Target, a DUF952 domain-containing protein: MTTVVHVAIADDWEAAANIGEYGVSTRGVSVDEAGYVAAVGPAGVQGVLDARYGDIRFAVVVVLLDREALEAGGVVVRADERGGFAIEGAIPLGGAEVLRVVPVERIGGRLRAPSVLD

Starting antibody Fv: VH: EVQLVESGGGLVQPGGSLRLSCAASGFTFSKYAMNWVRQAPGKGLEWVSYISLSGEFIYYADSVKGRFTISRDNAKNSLYLQMNSLRAEDTAVYYCARLDSTRYRLISYSKQSYWGQGTLVTVSS VL: DIVMTQSPLSLPVTPGEPASISCRSSQSLRYNKSNYLLDWYLQKPGQSPQLLIYLASNRASGVPDRFSGSGSGTDFTLKISRVEAEDVGVYYCMQSYNGFTFGQGTRLEIK

A model of the two together, with the target as the first chain:
């Protein structure tokens, strides 16, 4: 099982339940615009938090995803050479694709990747 | 018909506490994030606090953080604001509001906002 | 922290004439390619605020087509093509990109 991780604004993730799927690629970019939902391996999460979420006032979660479950459900997942992933479609909710949703804490003014990713 | 009705305002001394309530009807309350917005007499609108549809995610304006607590009871269709350590600058009309212009839901769901008529809080010696 | 700056703060207008209100944010409000997290509200005298424009350029339900919103990035404009007496009130922009912030308000009055 390969875990890929998406960084999400928490209330976007919560609101997706009303729709049954989640379609934000990264902060400020929809899946319709990008063609994919952006993800990284667990080691890359801190870099995303630092690069795109440092000033965020909204709560942030990391969403741990089962790559094989996504692919079995018909969602293409492509790796890039930098350790990132492109999930080519919205993330279905209610199935086996989502392993865990973990809040990101701000420690010393910095968002910190949760230790569960280790 | 969507209705939001605030209550619990009144006169209170500095350092005191007050609890505001907002009764919601005419929509599925548990499917919407809710807000408190205040307006000091003769002044502009100031956002106070936000609570997500489940109540799990909560944000506060810096001016009230640590003193005010937003909560909701989805079974009772009610939104609350507990205000502690009140100061003269907290004097305002407090509005309960459903602001559907959030990032995700706005694209799909709503072309409107809903506000109560407000409840006045006066903090004075 | 996103600062929202409106101008003018007071806008006296002759009925039938156009009006324009500016709102500037201290950083980009871009949600995606087509949408900016900037809304306009109107508070008529003695009333609660009402949504006028959402996502910079979309009219809320029931809003007359003489109201239009435009702009992108950090610079946004609300226009009223022909002001009517019922348009009197205070106009607020609001960002929801990061936190929630209202502008100071623009008081529109008939002269």
């Amino acid at each position: 099982m390969t875990t890929v991780v998406h960084v999400a604004i928490a209330d976007d993730w919560e609101a997706a339940a009303n729709i049954g799927e989640y379609g934000v690629s990264t902060r400020g970019v929809s899946v319709d615009e990008a063609g994919y939902v952006a993800a990284v391996g667990p080691a890359g999460v801190q870099g995303v938090l630092d690069a795109r979420y440092g000033d965020i006032r909204f709560a942030v979660v990391v969403v741990l995803l089962d790559r094989e479950a996504l692919e079995a459900g018909g969602v293409v997942v492509r790796a890039d050479e930098r350790g990132g992933f492109a999930i080519e479609g919205a993330i279905p909710l209610g199935g086996a694709e989502v392993l865990r949703v973990v809040p990101v804490e701000r420690i010393g003014g910095r968002l910190r990747a949760p230790s569960v990713l280790d | 018909e969507v209705q939001l009705v605030e209550s619990g305002g009144g006169l209170v001394q500095p350092g005191g506490s007050l609890r505001l309530s907002c009764a919601a009807s005419g929509f599925t309350f548990s499917k919407y994030a809710m807000n408190w917005v205040r307006q000091a007499p003769g002044k502009g609108l100031e956002w106070v606090s936000y609570i997500s549809l489940s109540g799990e995610f909560i944000y506060y304006a810096d001016s009230v953080k640590g003193r005010f607590t937003i909560s909701r009871d989805n079974a009772k269709n009610s939104l609350y604001l507990q205000m502690n350590s009140l100061r003269a600058e907290d004097t305002a009309v407090y509005y309960c509001a459903r602001l559907d212009s959030t990032r995700y839901r706005l694209i799909s769901y709503s072309k409107q906002s809903y506000w109560g008529q407000g409840t006045l809080v006066t903090v004075s010696s | 922290d996103i600062v929202m700056t409106q101008s003018p703060l007071s806008l006296p207008v002759t009925p039938g004439e156009p009006a324009s209100i500016s709102c500037r944010s201290s950083q980009s409000l871009r949600y995606n390619k087509s949408n900016y997290l900037l809304d306009w509200y109107l508070q008529k005298p003695g009333q609660s605020p009402q949504l006028l424009i959402y996502l910079a350029s979309n009219r809320a339900s029931g809003v007359p087509d003489r109201f239009s919103g435009s702009g992108s990035g950090t610079d946004f404009t609300l226009k009223i093509s022909r002001v009517e007496a019922e348009d009197v009130g205070v106009y607020y922009c609001m960002q929801s990109y990061n936190g929630f912030t209202f502008g100071q308000g623009t008081r529109l009055e008939i002269k």

The site combined an acidic helix (Asp11, Asp12, Glu14), a loop carrying Arg57, Phe58 and Ala59, and the stretch from Ile19 to Glu33. The heavy chain's CDR-H2 and CDR-H3 loops covered the helix and nearby residues, while the light chain reached target Glu33 and the Arg57 loop. Numbering is sequential along each chain, not an antibody scheme.

All structures and binding effects here were computed by a prediction model, not measured at the bench. Each round mutated the template, the best design up to that point, and was compared with it.

## Round 1: S54L+Y31W

Heavy-chain S54L + light-chain Y31W was predicted to diminish binding. Leu54 kept a backbone hydrogen bond to target Glu14 but lacked serine's hydroxyl for a side-chain bond. Trp31 packed against target Ile9, Arg27 and Ile56, where tyrosine had only grazed the surface. However, the antibody shifted, and heavy-chain salt bridges to target Asp12 and Arg57 broke. The polar losses may have outweighed the new packing, and the starting design remained the template.

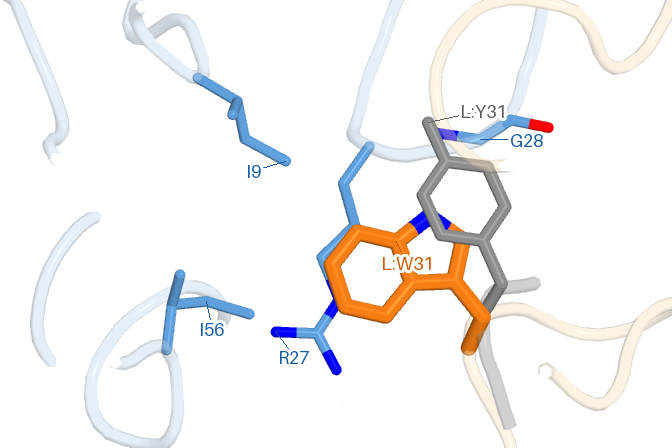
Light-chain Y31W (old side chain gray, new orange) beside target Ile9, Arg27 and Ile56 (blue), with the old binder laid onto the new pose. Each close-up shows one of several predicted models, with close polar atoms joined by dashes; only those that persist from model to model count as bonds in the text.

## Round 2: F57M+Y31Q

Heavy-chain F57M + light-chain Y31Q was expected to enhance affinity. In CDR-H2, Met57 kept phenylalanine's packing on target Ala10 and Glu14 while trading Ala59 for Asp11, perhaps because a flexible chain followed the helix better. In CDR-L1, Gln31 replaced a glancing contact with a hydrogen bond to the backbone of target Gly28. Either could have helped, and both entered the template.

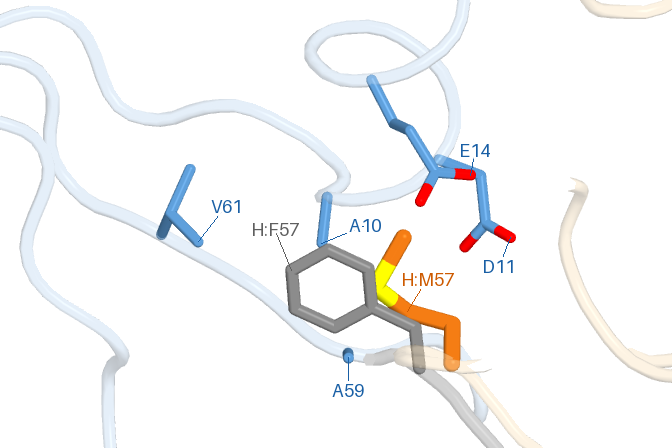
Heavy-chain F57M among target Ala10, Asp11, Glu14 and Ala59.

## Round 3: Y59R+N32S

With heavy-chain Y59R + light-chain N32S, the antibody was far less likely to bind, by the model. Tyr59 had hydrogen-bonded to target Asp11 and the Ala59 backbone while packing on Phe58, and Asn32 had rested on target Glu33. The variant could not be placed reliably, so its contacts offered no explanation. It was discarded.

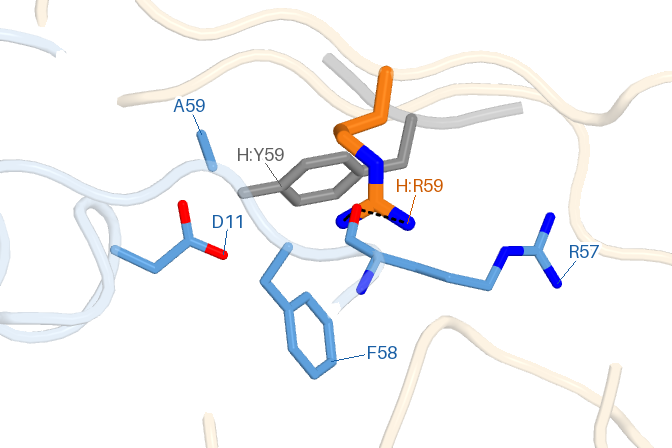
Heavy-chain Y59R near target Asp11, Phe58 and Ala59.

## Round 4: Y50H+L53R+G99K

Heavy-chain Y50H+L53R with light-chain G99K was predicted to diminish binding sharply. Tyr50 had hydrogen-bonded to target Asp11, Leu53 had held Glu14, and Gly99 had skimmed Arg57 and Phe58. Adding positive charge near an acidic helix did not yield a credible complex, and no single mutation could be blamed. The template stood.

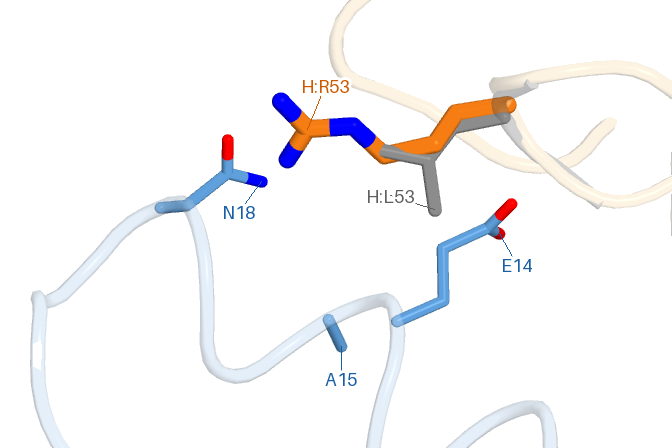
Heavy-chain L53R laid onto the earlier pose, beside target Glu14, Ala15 and Asn18.

## Round 5: N32D

Light-chain N32D was predicted to boost binding. Asn32 had packed on target Glu33, whereas Asp32 lay against Val29, and light-chain Asn35 took up the Glu33 contact. The new negative charge may have nudged CDR-L1 into a better arrangement, with a neutral amide still facing the glutamate. Asp32 was carried forward.

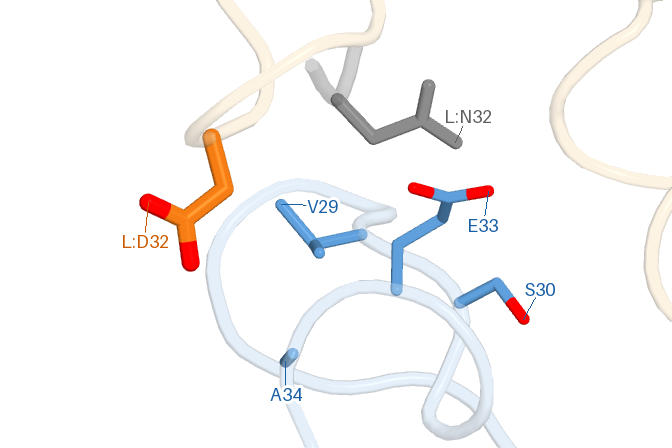
Light-chain N32D near target Val29 and Glu33.

## Round 6: M57N+Q27H+S34K

Affinity was expected to fall with heavy-chain M57N + light-chain Q27H+S34K. Asn57 hydrogen-bonded to target Asp11 and Glu14 but gave up methionine's packing on Ala10 and Glu14. On the light chain, Ser34 had bonded to target Glu33 and Gln27 had brushed Asp55, yet neither replacement made a lasting contact. The new hydrogen bonds apparently did not cover these losses, and the mutations were dropped.

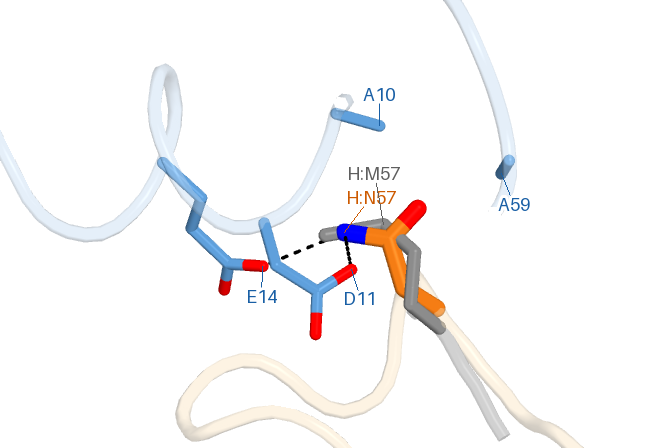
Heavy-chain M57N beside target Ala10, Asp11 and Glu14.

## Round 7: Y59S

Heavy-chain Y59S was expected to reduce affinity greatly. Tyrosine had linked target Asp11 to Phe58 and Ala59, but serine only grazed Arg57. The antibody shifted, and heavy-chain Met57 lost target Asp11 and Glu14. Since both side chains carry a hydroxyl, this lone mutation suggested that the ring's reach and packing surface mattered. Tyr59 stayed.

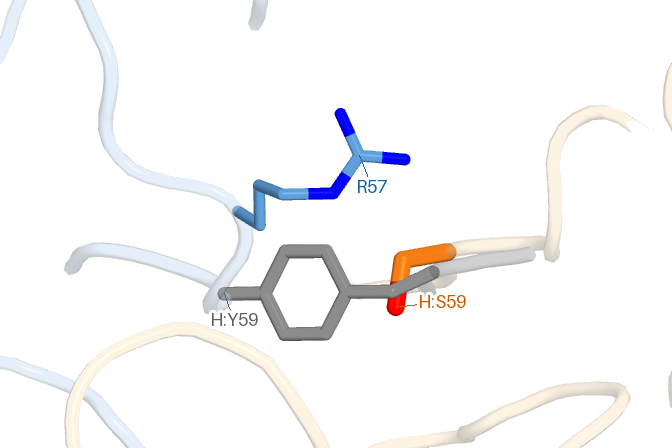
Heavy-chain Y59S near target Arg57, with the old binder laid onto the new pose.

## Round 8: S110Y

By the model, heavy-chain S110Y made the antibody more likely to bind. Ser110 in CDR-H3 had no stable contact, and Tyr110 only brushed target Asp11 and Ala15. More changed nearby: heavy-chain Arg105 gained a salt bridge to target Glu21 and packing on Val31, while Tyr104 replaced Ile107 against target Ile19. The ring probably acted indirectly by reshaping the loop, and it joined the template.

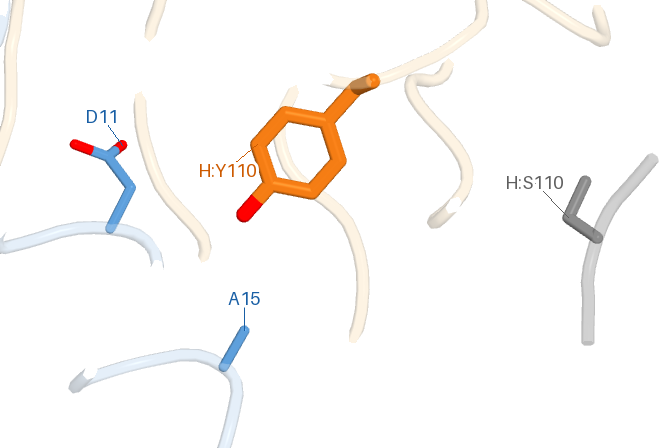
Heavy-chain S110Y near target Asp11 and Ala15, with the old binder laid onto the new pose.

## Round 9: M57Y

A large drop in binding was predicted for heavy-chain M57Y. Like the original phenylalanine, Tyr57 packed on target Ala10, Glu14 and Ala59 but missed Asp11. Heavy-chain Tyr59 also lost Asp11, and Asp62 lost its salt bridge to target Arg57, although CDR-H3 gained contacts. The hydroxyl-bearing ring may have disturbed its neighbour Tyr59. The template kept methionine.

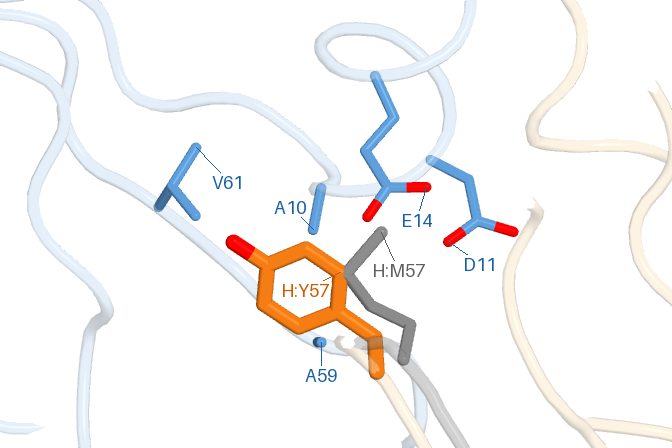
Heavy-chain M57Y among target Ala10, Asp11, Glu14 and Ala59.

## Round 10: L53H+Y59I+S34Y

Heavy-chain L53H+Y59I with light-chain S34Y left the antibody much less likely to bind, by the model. Ile59 packed on target Arg57 and Phe58 but could not reproduce tyrosine's hydrogen bonds. His53 lost leucine's hold on target Glu14 and Ala15, and Tyr34 lost serine's faint touch on Glu33. As the pose moved, heavy-chain Ser52 and Ser54 also lost bonds to Glu14. This loosening of CDR-H2 was the likely cause, and the template was unchanged.

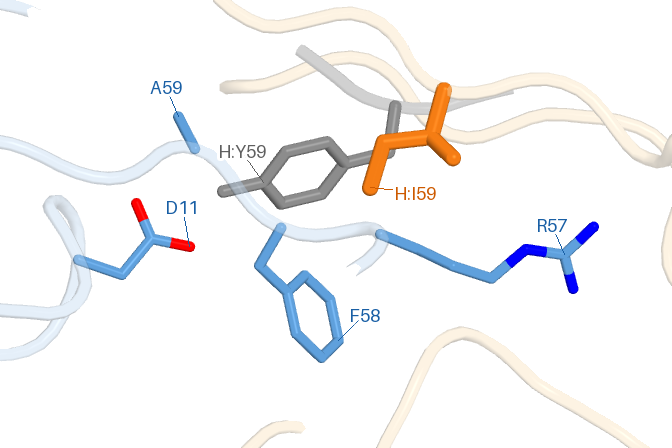
Heavy-chain Y59I near target Asp11, Arg57, Phe58 and Ala59.

## Round 11: R105W+S34G+F100Y

Heavy-chain R105W + light-chain S34G+F100Y was expected to reduce affinity markedly. Trp105 spread over target Ile19, Tyr22, Gly23, Val24 and Ser30, giving up arginine's salt bridges to Glu21 and Asp32. Gly34 made no steady contact, and Tyr100 packed on target Phe58 as phenylalanine had. Leaving those target acids without their partner may have been costly in this combination, which was set aside.

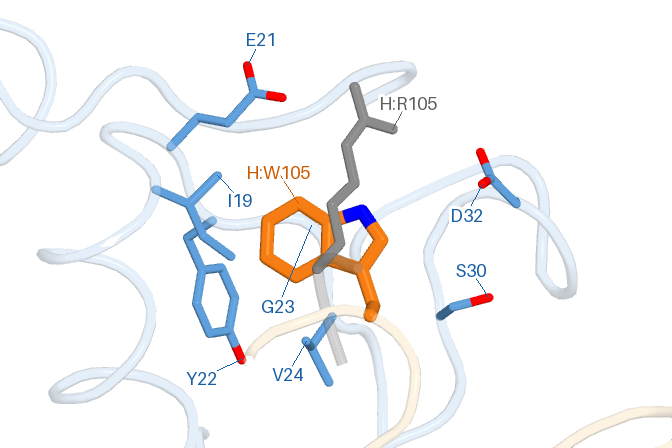
Heavy-chain R105W among target Ile19, Glu21, Tyr22, Val24 and Asp32.

## Round 12: T102G+R105W+S34G

Heavy-chain T102G+R105W with light-chain S34G was predicted to boost binding. Trp105 now packed on target Ala15 and Asn18, while heavy-chain Arg103 took over the salt bridge to target Asp32 and Tyr104 reached Glu21 and Gly23. Gly34 only skimmed target Val29 and Glu33.

Neither threonine nor glycine at heavy-chain 102 held the target, but glycine's backbone freedom may have let CDR-H3 rearrange. Because this variant differed from the previous one both in having T102G and in lacking F100Y, the reversal could not be assigned to either alone. All three mutations were adopted.

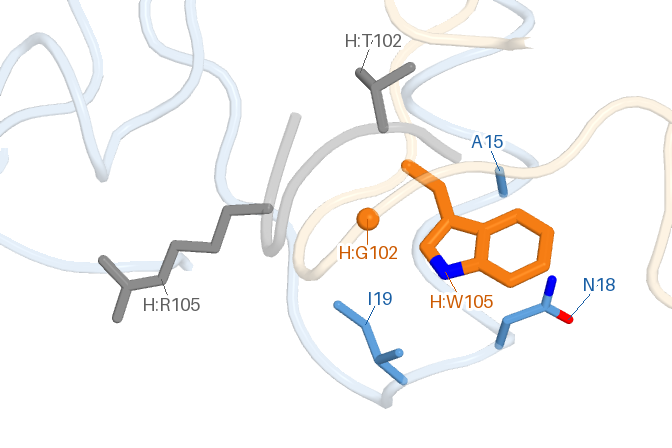
Heavy-chain R105W+T102G near target Ala15, Asn18 and Ile19, with the old binder laid onto the new pose.

## Round 13: S52R+M57F+N98V

Predicted binding fell steeply with heavy-chain S52R+M57F + light-chain N98V. Arg52 replaced serine's hydrogen bond to target Glu14 with a salt bridge, but heavy-chain Leu53 lost its bond to Glu14 and Lys31 lost target Asn18. Phe57 touched the same residues as methionine. In CDR-L3, Val98 merely packed on target Asp55, lacking the amide that had bonded to the backbone of Asp55 and Arg57. The new salt bridge seemingly could not compensate, so none was kept.

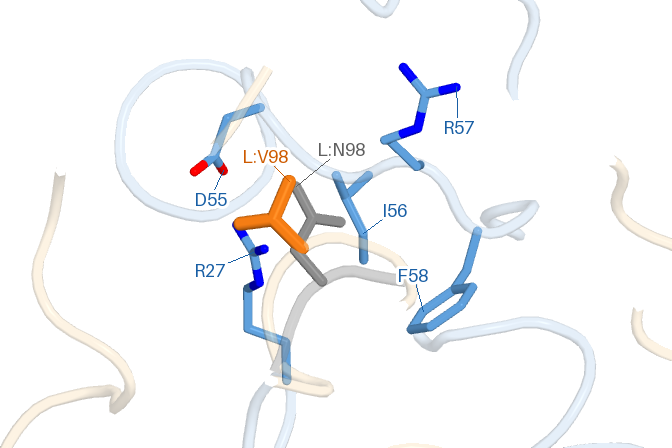
Light-chain N98V beside target Asp55, Ile56 and Arg57.

## Round 14: L53H+Y109Q

Heavy-chain L53H+Y109Q was predicted to diminish binding substantially. His53 touched target Glu14 but lost leucine's backbone bond to it and its packing on Ala15. Tyr109 had hydrogen-bonded to target Glu33 and the Ser30 backbone, whereas Gln109 found no steady partner. The pose shifted, plausibly because two separate anchors weakened together. The template was retained.

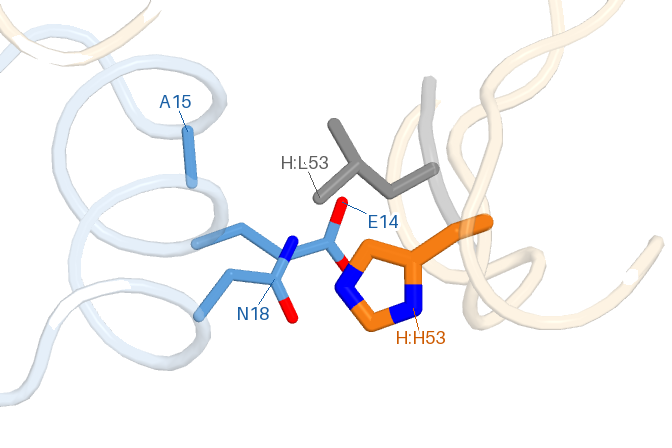
Heavy-chain L53H beside target Glu14, Ala15 and Asn18.

## Round 15: I107L

Heavy-chain I107L was expected to reduce affinity. Like isoleucine, Leu107 packed on target Ile9, Asp11 and Phe58 and formed a backbone bond to Asp12, so its own contacts did not explain the result. Elsewhere, heavy-chain Tyr104 and Tyr109 lost contacts with target Ser30, hinting that isoleucine's branching helped set the loop's shape. Ile107 stayed.

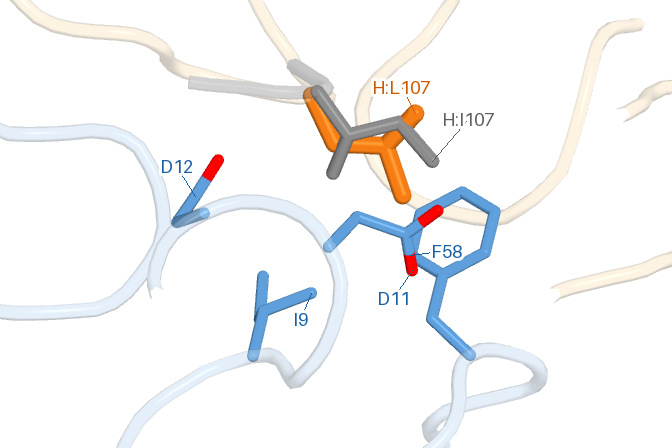
Heavy-chain I107L among target Ile9, Asp11, Asp12 and Phe58.

## What the target asked of a binder

The best design came from round 12, carrying heavy-chain F57M+T102G+R105W+S110Y and light-chain Y31Q+N32D+S34G. It was far more likely to bind than the start, by the model, and its interface was predicted with confidence.

Final sequence: VH: EVQLVESGGGLVQPGGSLRLSCAASGFTFSKYAMNWVRQAPGKGLEWVSYISLSGEMIYYADSVKGRFTISRDNAKNSLYLQMNSLRAEDTAVYYCARLDSGRYWLISYYKQSYWGQGTLVTVSS VL: DIVMTQSPLSLPVTPGEPASISCRSSQSLRQDKGNYLLDWYLQKPGQSPQLLIYLASNRASGVPDRFSGSGSGTDFTLKISRVEAEDVGVYYCMQSYNGFTFGQGTRLEIK

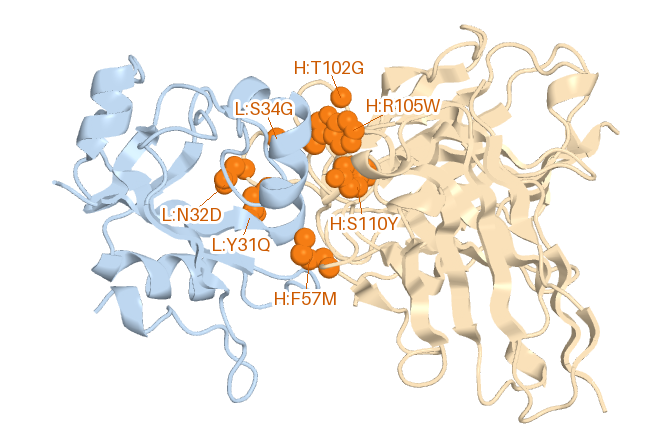
The final complex, with the target pale blue, the binder pale orange and the mutated side chains as orange spheres.

At the acidic helix, the predictions favored neutral hydrogen-bond donors: heavy-chain Tyr50 and Tyr59 for target Asp11, and Ser52 and Ser54 for Glu14. Heavy-chain Leu53 and flexible Met57 supplied the surrounding packing. Tyr59, which also reached target Phe58 and Ala59, had direct support from a single mutation.

In CDR-H3, they favored isoleucine at 107 against target Ile9 and Phe58, aromatic residues at 104, 105 and 109, and Arg103 opposite target Asp32. Gly102 and Tyr110 appeared to serve the loop's shape.

Around the edge, the preferred design paired light-chain Asp32 with target Arg52, and both light-chain Asp1 and heavy-chain Asp62 with target Arg57. Light-chain Asn35 and Asn98 provided amides for target Glu33 and the backbone of the Arg57 loop, respectively.

The predictions argued against shortening heavy-chain Tyr59, placing tyrosine at 57 or swapping Ile107 for leucine. Variants with arginine in CDR-H2 or a replacement for Leu53 also fared poorly, though always alongside other mutations. Added contacts were generally not favored when they came at the cost of the hydrogen bonds to target Asp11 and Glu14.